Q: The target is the KDP operon transcriptional regulatory protein KdpE, from the Rhizobium/Agrobacterium group.

Target sequence: MLPQRVLIVEDEYLVAMDVETSLQSMGVETIDIATTLLQAKESLLREKPDCVLLDVSLSDGTSYELARHLREYSIPFGFVSGYGDTSGFPPDFAECHLLDKPFGEMELRAFVTKIMA

Starting minibinder: MSPLERFRRKVRDLARYFFEMVALFPRYFRILRERIRRSRSEEEVDELIEKFFDAIIGFFQKVAEHLVEIIEEYIEEISQ

Predicted structure:
Amino acid sequence: MLPQRVLIVEDEYLVAMDVETSLQSMGVETIDIATTLLQAKESLLREKPDCVLLDVSLSDGTSYELARHLREYSIPFGFVSGYGDTSGFPPDFAECHLLDKPFGEMELRAFVTKIMA
Amino acid sequence: MSPLERFRRKVRDLARYFFEMVALFPRYFRILRERIRRSRSEEEVDELIEKFFDAIIGFFQKVAEHLVEIIEEYIEEISQ
């Protein structure tokens, strides 16, 4: 199932640009980018996305608390992990979808499909 | 694991991450090229280029910071 609205929470511009381009090629209707956890929270208050692609570490902290909120509101999400991000990964996320950087368009497509399944 | 073994492993892991990310740079440049082609204004092109190269520089800076951290950890461990 293809999501119509995706929120990308990612502070690395190259990665966000690549993900946005890949999602556009898949036919996703609305793509929002938040570069901080604060921006992500503001975006969620304005509009509920169909899924969230959630970087583990951002400039203003780790995304674990935001992930717990997404789970509470039953918003599908998956973690995107960079260098060193899995150190100290909380056990309550052991069953969550995880995509390691770097990744290509085919890996991203499979990841989104799993999140929406 | 010894301090030296831990240091070697962390350097190897950082190097692998660095080269794997850099392997995607040709794709990132292709995306930039297409976005420039579709741009409607000089201001839009300037913003695209600035953000793109700022991000390239930032990536190299972050890798350098990680390397410094790995080196400092090793020095601390062998100073005990």
């Amino acid at each position: 199932m293809l999501p119509q609205r995706v929120l990308i929470v990612e502070d690395e511009y190259l990665v966000a640009m690549d993900v946005e381009t890949s999602l556009q090629s898949m036919g996703v209707e609305t793509i929002d980018i938040a570069t901080t956890l604060l921006q992500a929270k503001e975006s969620l208050l304005r509009e509920k996305p169909d899924c969230v692609l959630l970087d583990v570490s951002l400039s203003d902290g780790t995304s674990y608390e935001l992930a717990r909120h997404l789970r509470e509101y039953s918003i599908p999400f998956g973690f995107v992990s960079g260098y060193g991000d899995t150190s100290g990964f909380p056990p309550d996320f052991a069953e969550c979808h995880l995509l390691d950087k770097p990744f290509g368009e085919m890996e991203l497509r499979a990841f989104v499909t799993k999140i929406m399944a | 694991m010894s301090p030296l073994e831990r240091f070697r492993r962390k350097v190897r892991d950082l190097a692998r991450y660095f080269f794997e990310m850099v392997a995607l740079f040709p794709r990132y440049f292709r995306i930039l090229r297409e976005r420039i082609r579709r741009s409607r204004s000089e201001e839009e092109v300037d913003e695209l280029i600035e953000k793109f190269f700022d991000a390239i520089i930032g990536f190299f800076q972050k890798v350098a910071e990680h390397l410094v951290e790995i080196i400092e950890e090793y020095i601390e461990e062998i100073s005990q």

A: All structures and binding effects discussed here are computed predictions, and none has been measured.

Q: What do the binder mutations R27->Q in helix 1 and F52->M in helix 2 do?

A: The variant is predicted to bind more weakly than the starting design, our baseline. R27 forms a salt bridge with target D18 and a hydrogen bond to S22, whereas neutral glutamine only hydrogen-bonds to D18. F52 rests against target L14 and M17, while methionine just grazes Y13. Either loss could be responsible.

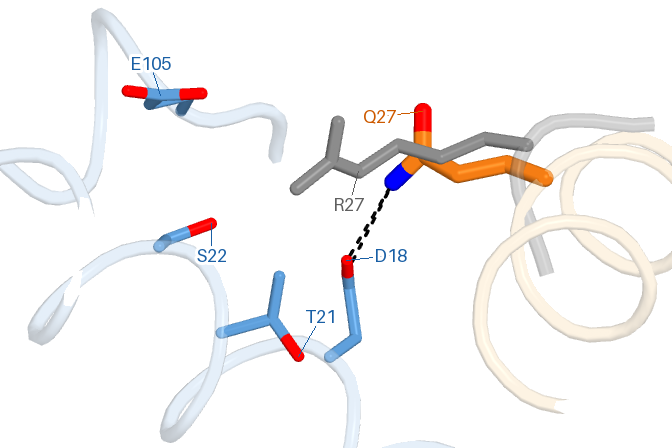
R27->Q near target D18, T21, S22 and E105, with the old side chain gray, the new one orange and target residues blue. Only one of the repeated predictions is pictured each time, with dashes for its possible hydrogen bonds; only those that persist from model to model count as bonds in the text.

Q: What about I56->N in helix 2?

A: Predicted binding is reduced. Isoleucine lies against target L14, which asparagine hardly reaches. A polar amide is probably a poor partner for that leucine, even though binder F25 now contacts it.

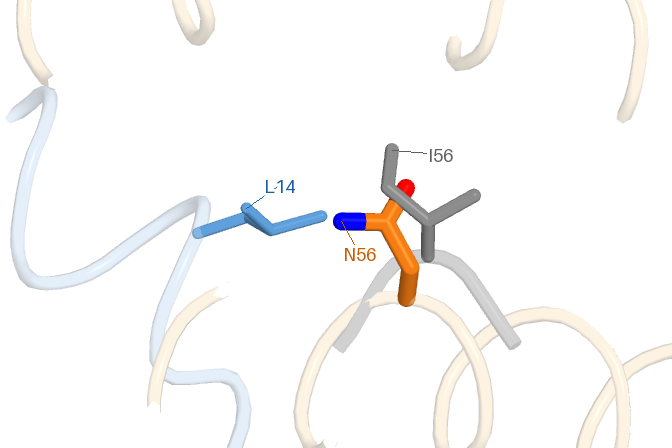
I56->N beside target L14.

Q: And its neighbor, A55->L?

A: This scores below the baseline. Alanine sits against target Y13 and L14; leucine meets E12 and L14 instead. Contacts shift elsewhere too, with binder L24 leaving target P102 and binder Y28 leaving target M17. The extra bulk may disturb how the helices sit.

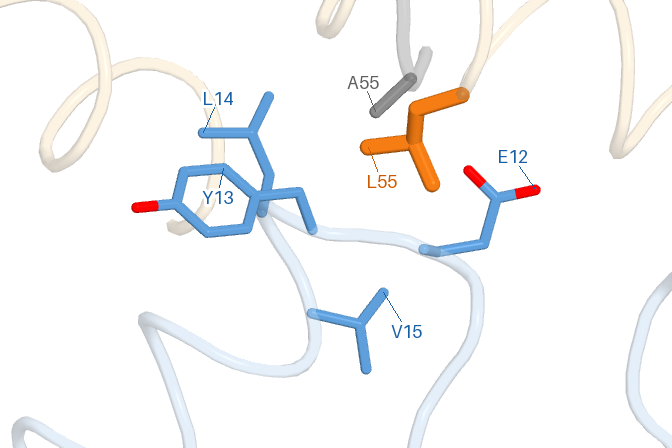
A55->L among target E12, Y13, L14 and V15.

Q: How do D13->E and I31->V, both in helix 1, fare?

A: They are expected to reduce affinity sharply. Either acid at binder position 13 only brushes target Y83. I31 covers target M17, D18 and T21, but the shorter valine misses D18, and binder Y28 also loses M17. Looser packing is plausible, though neither mutation is tested alone.

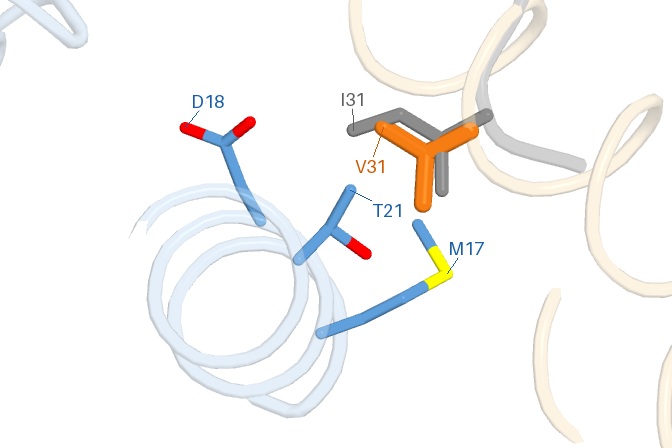
I31->V facing target M17, D18 and T21.

Q: What follows from R9->E in helix 1 with K51->L in helix 2?

A: The pair is predicted to bind more weakly. Binder position 9 makes no lasting contact with the target either way, and leucine leans on target Y13 as lysine does. The contacts leave the drop unexplained.

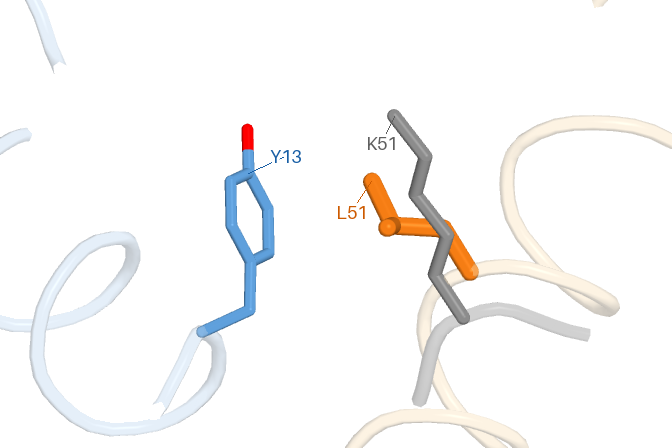
K51->L beside target Y13.

Q: Suppose helix 2 takes K51->E and H66->Q.

A: Predicted binding is reduced. Glutamate stays against target Y13, but glutamine gives up the histidine ring's contact with target Y83. Binder R35 also loses its hydrogen bond to the backbone of target M17.

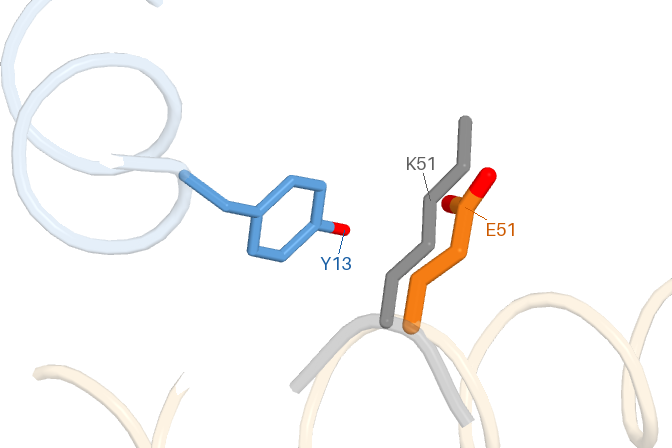
K51->E next to target Y13.

Q: And K51->E alone?

A: It too scores below the baseline, so the previous drop need not come from H66->Q. The contact with target Y13 persists, and nothing else in the contacts accounts for the charge reversal's cost.

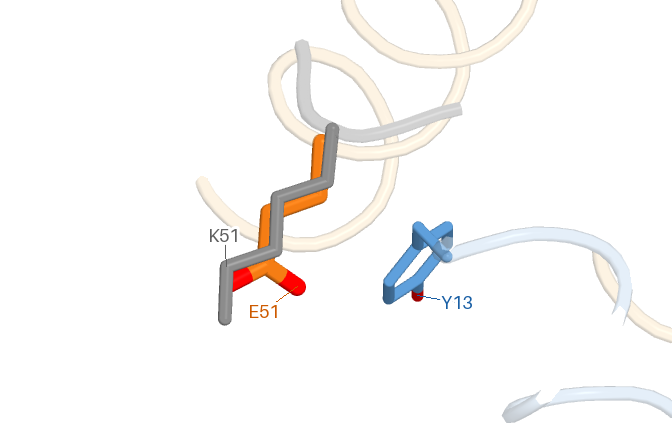
The single mutation K51->E with target Y13.

Q: What happens with L14->W and Y28->G in helix 1?

A: The variant is predicted to bind far more weakly. Binder Y28 spans target L14, M17 and D18, while glycine, lacking a side chain, scarcely meets M17. Tryptophan makes less contact with target Y83 than leucine does, and binder M21 and L24 both leave target P102. Removing the tyrosine ring may leave a cavity, but tryptophan could share the blame.

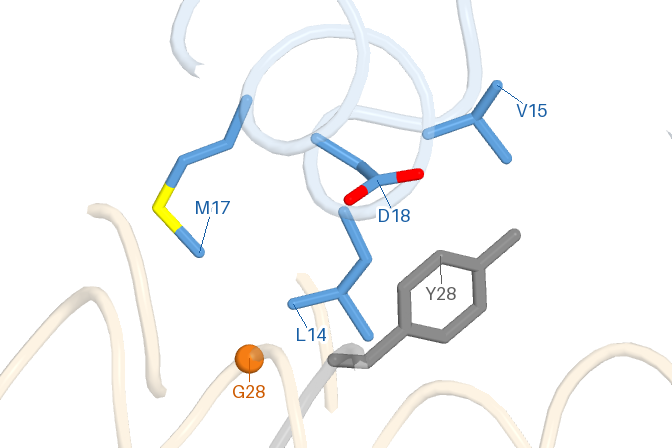
Y28->G opposite target L14, V15, M17 and D18.

Q: How about L14->R in helix 1 with I70->L in helix 2?

A: Predicted binding is essentially unchanged, and the baseline stays. Arginine keeps the contact with target Y83 and adds a hydrogen bond to it. Meanwhile, binder position 70 loses its faint touch on Y83, and binder H66 loses its contact there too. Gains and losses may cancel.

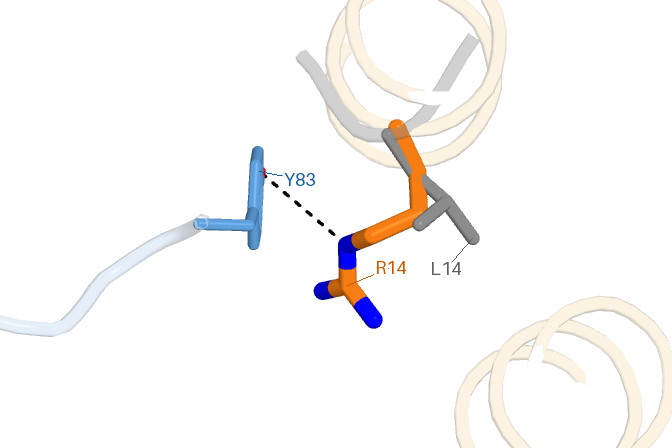
L14->R beside target Y83.

Q: What do L24->M in helix 1 and E77->D in helix 2 bring?

A: They are expected to enhance affinity, and both enter the baseline. Methionine lies against target P102 as leucine does, and binder M21 gains a contact with target K101. Neither acid at position 77 engages the target. The flexible methionine may fit this loop better, though its effect is not isolated.

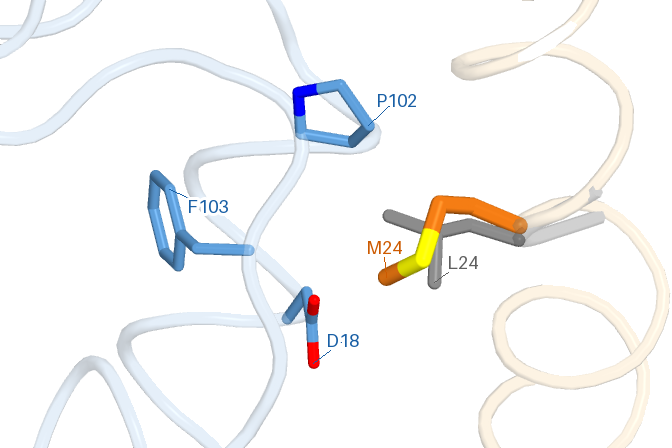
L24->M near target D18, P102 and F103.

Q: On that baseline, what about K51->D and H66->W in helix 2?

A: The variant scores about level, so neither is kept. Aspartate and tryptophan maintain the contacts with target Y13 and Y83, respectively. Binder F52 gains Y13, while binder K62 loses a salt bridge to target D11. An acid at position 51 is thus tolerated in this combination.

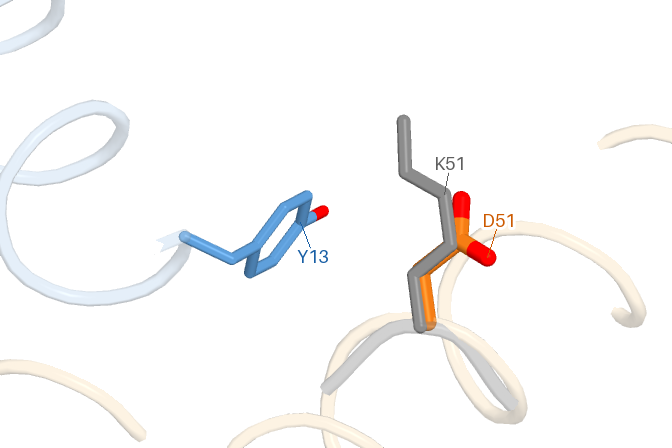
K51->D against target Y13.

Q: Does L14->Y in helix 1 make a difference?

A: Predicted binding hardly moves, and leucine stays. Both side chains rest against target Y83, suggesting that an aromatic ring adds little to what leucine already supplies.

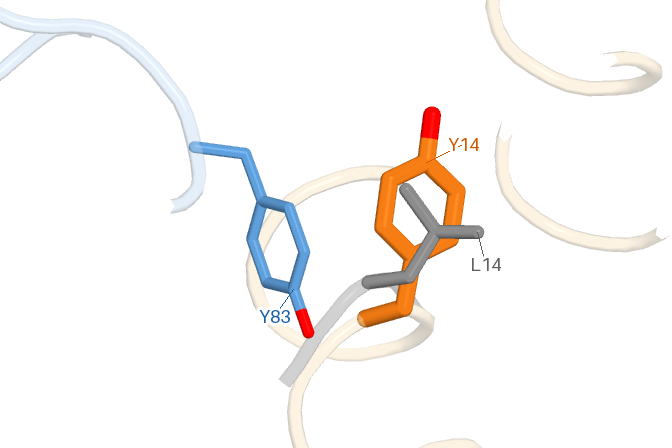
L14->Y with target Y83.

Q: What about M24->V and R27->H in helix 1?

A: Together they score below the baseline. Valine still meets target P102. R27, however, forms salt bridges to target D18 and E105 in this baseline and hydrogen-bonds to S22, whereas histidine offers only a hydrogen bond to D18. Losing arginine's reach and charge is a likely cause, although valine may contribute.

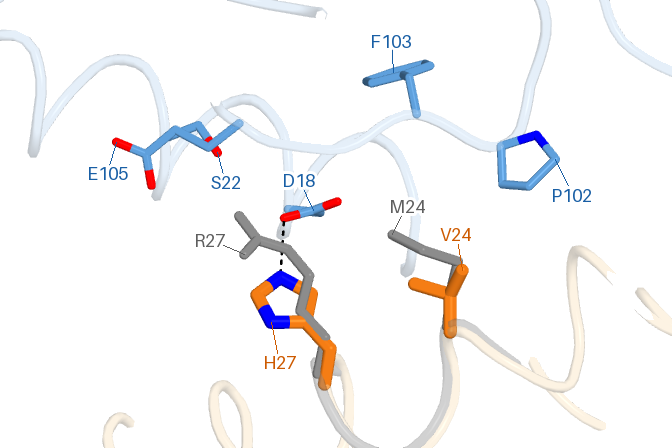
R27->H and M24->V near target D18, S22, P102, F103 and E105.

Q: How does A55->G in helix 2 fare?

A: It is predicted to bind more tightly and becomes the baseline. Glycine only skims target Y13 and L14, where alanine sits firmly, but contacts appear elsewhere: binder Y17 with target K101, binder F25 with target L14, and binder K62 with target E12. Glycine usually destabilizes helices, yet here removing a methyl group may let the partners settle together. That also fits the poorer result with leucine.

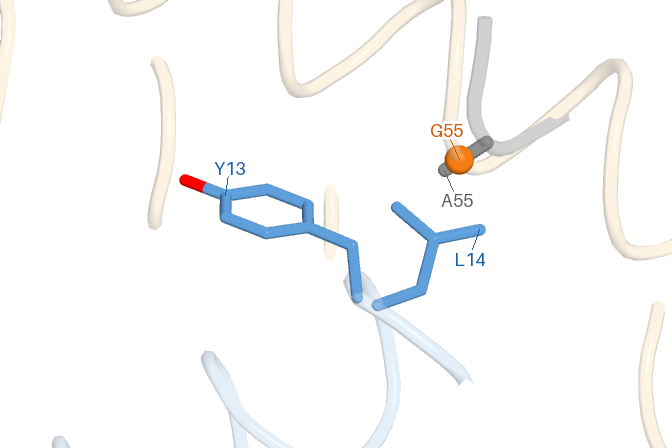
A55->G opposite target Y13 and L14.

Q: And Y28->H in helix 1?

A: Predicted binding is about the same, so tyrosine remains. Histidine covers the same target residues, L14, M17 and D18, and adds a hydrogen bond to D18. A smaller ring seems to suffice, with no net reward for the new bond.

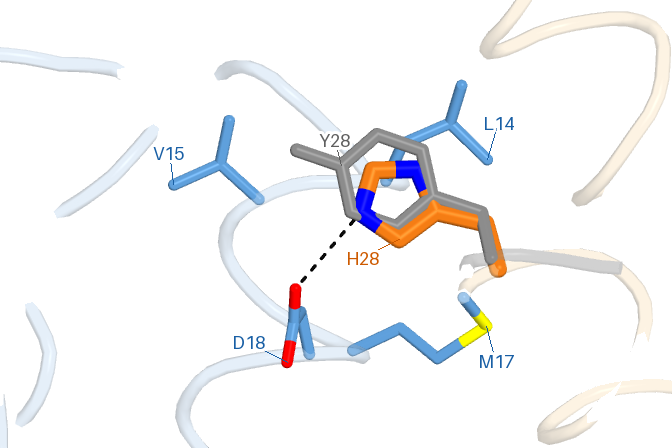
Y28->H among target L14, V15, M17 and D18.

Q: What if helix 1 carries Y28->F and R35->G?

A: The pair is expected to reduce affinity. Phenylalanine preserves tyrosine's contacts with target L14, M17 and D18. Glycine loses arginine's salt bridge to target E20 and its hydrogen bonds to T21 and the M17 backbone. This points toward R35->G, without separating the two mutations.

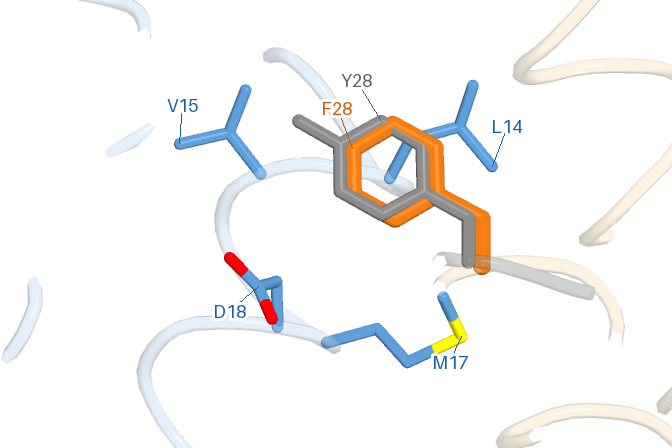
Y28->F facing target L14, V15, M17 and D18.

Q: How do K51->M and I70->L in helix 2 compare?

A: They score roughly even with the baseline and are not carried forward. Methionine lies along target Y13 like lysine, and position 70 remains at the fringe of target Y83. A positive charge at position 51 appears dispensable here.

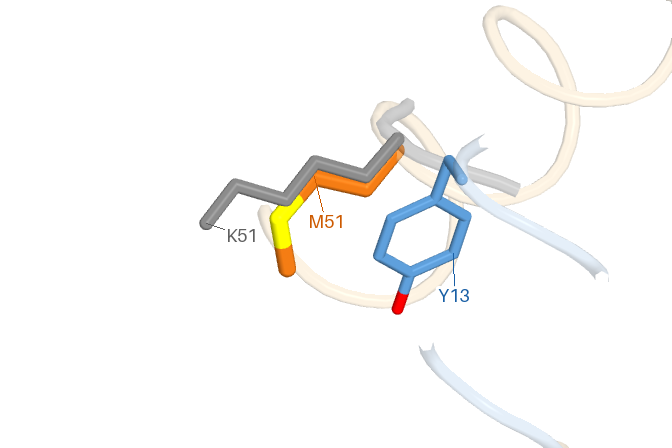
K51->M alongside target Y13.

Q: What comes of R27->N in helix 1 with F52->R in helix 2?

A: Predicted binding is greatly reduced, and the variant has no reliably modelled position on the target, so its contacts are unknown. In the baseline, R27 engages target D18 and S22, while F52 covers target L14 and M17. Removing a salt bridge while bringing a charge to a hydrophobic patch could undermine both sites.

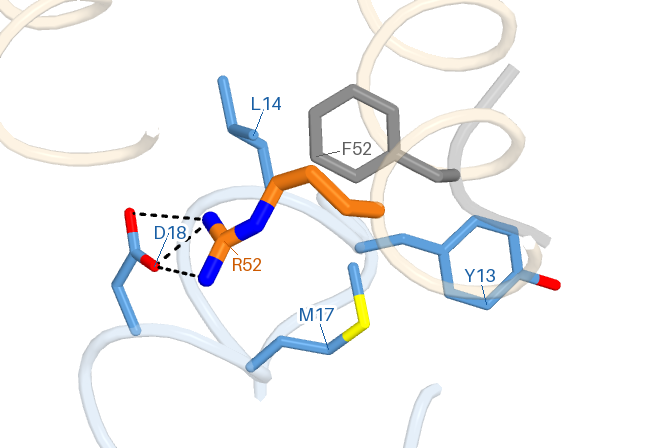
F52->R with target Y13, L14, M17 and D18.

Q: And R35->H in helix 1?

A: This variant is predicted to bind more weakly. Histidine just grazes target T21, losing the hydrogen bonds to T21 and the M17 backbone and the salt bridge to target E20. As the only mutation, it supports the inference that arginine's length and charge matter here.

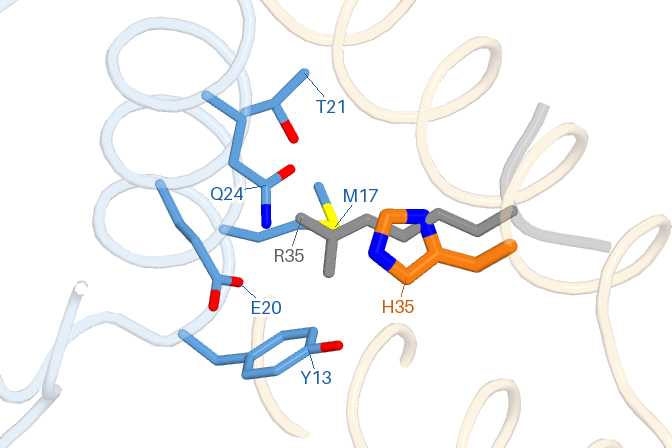
R35->H near target Y13, M17, E20, T21 and Q24.

Q: Which design comes out best overall?

A: The one carrying L24->M, E77->D and A55->G. It is predicted to bind far more tightly than the starting design, and its interface is modelled with confidence.

Final sequence: MSPLERFRRKVRDLARYFFEMVAMFPRYFRILRERIRRSRSEEEVDELIEKFFDGIIGFFQKVAEHLVEIIEEYIEDISQ

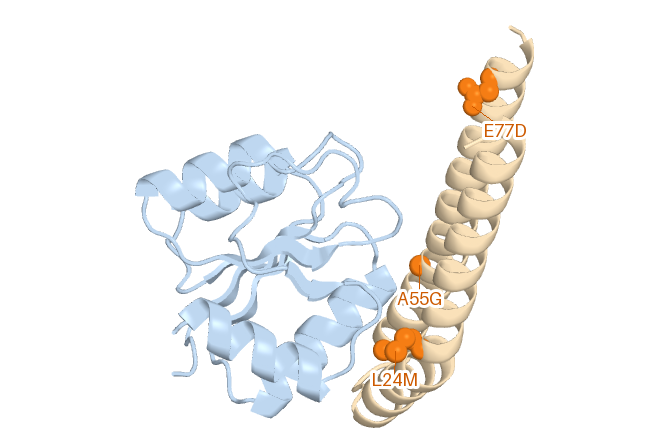
The final complex, with the target pale blue, the binder pale orange and side chains that differ from the start as orange spheres.

Q: What does this target want from a binder?

A: The predictions favor hydrophobic cover for target L14 and M17, supplied by binder F25, Y28, I31 and F52. A ring suits position 28, where histidine does about as well as tyrosine. Nearby, they favor nonpolar isoleucine over asparagine at position 56, and minimal bulk at 55, where glycine outscores alanine and leucine falls behind.

They also favor long, positive side chains facing the target's acids: binder R27 at target D18 and binder R35 at target E20. Every variant replacing either arginine scores lower, although only position 35 is tested alone.

On the target's loops, binder M21 and M24 cover P102, binder Y17 spans G82, Y83 and K101, and binder K62 pairs with D11. Binder L14 and H66 meet target Y83, with some latitude at position 14. Binder K51 rests on target Y13; its replacements give mixed results and no predicted gain.

The predictions argue against shortening the arginines, enlarging position 55, or putting asparagine at 56 or glutamate at 51. On the less certain evidence of paired mutations, they also discourage removing the ring at 28, trimming I31 or replacing F52.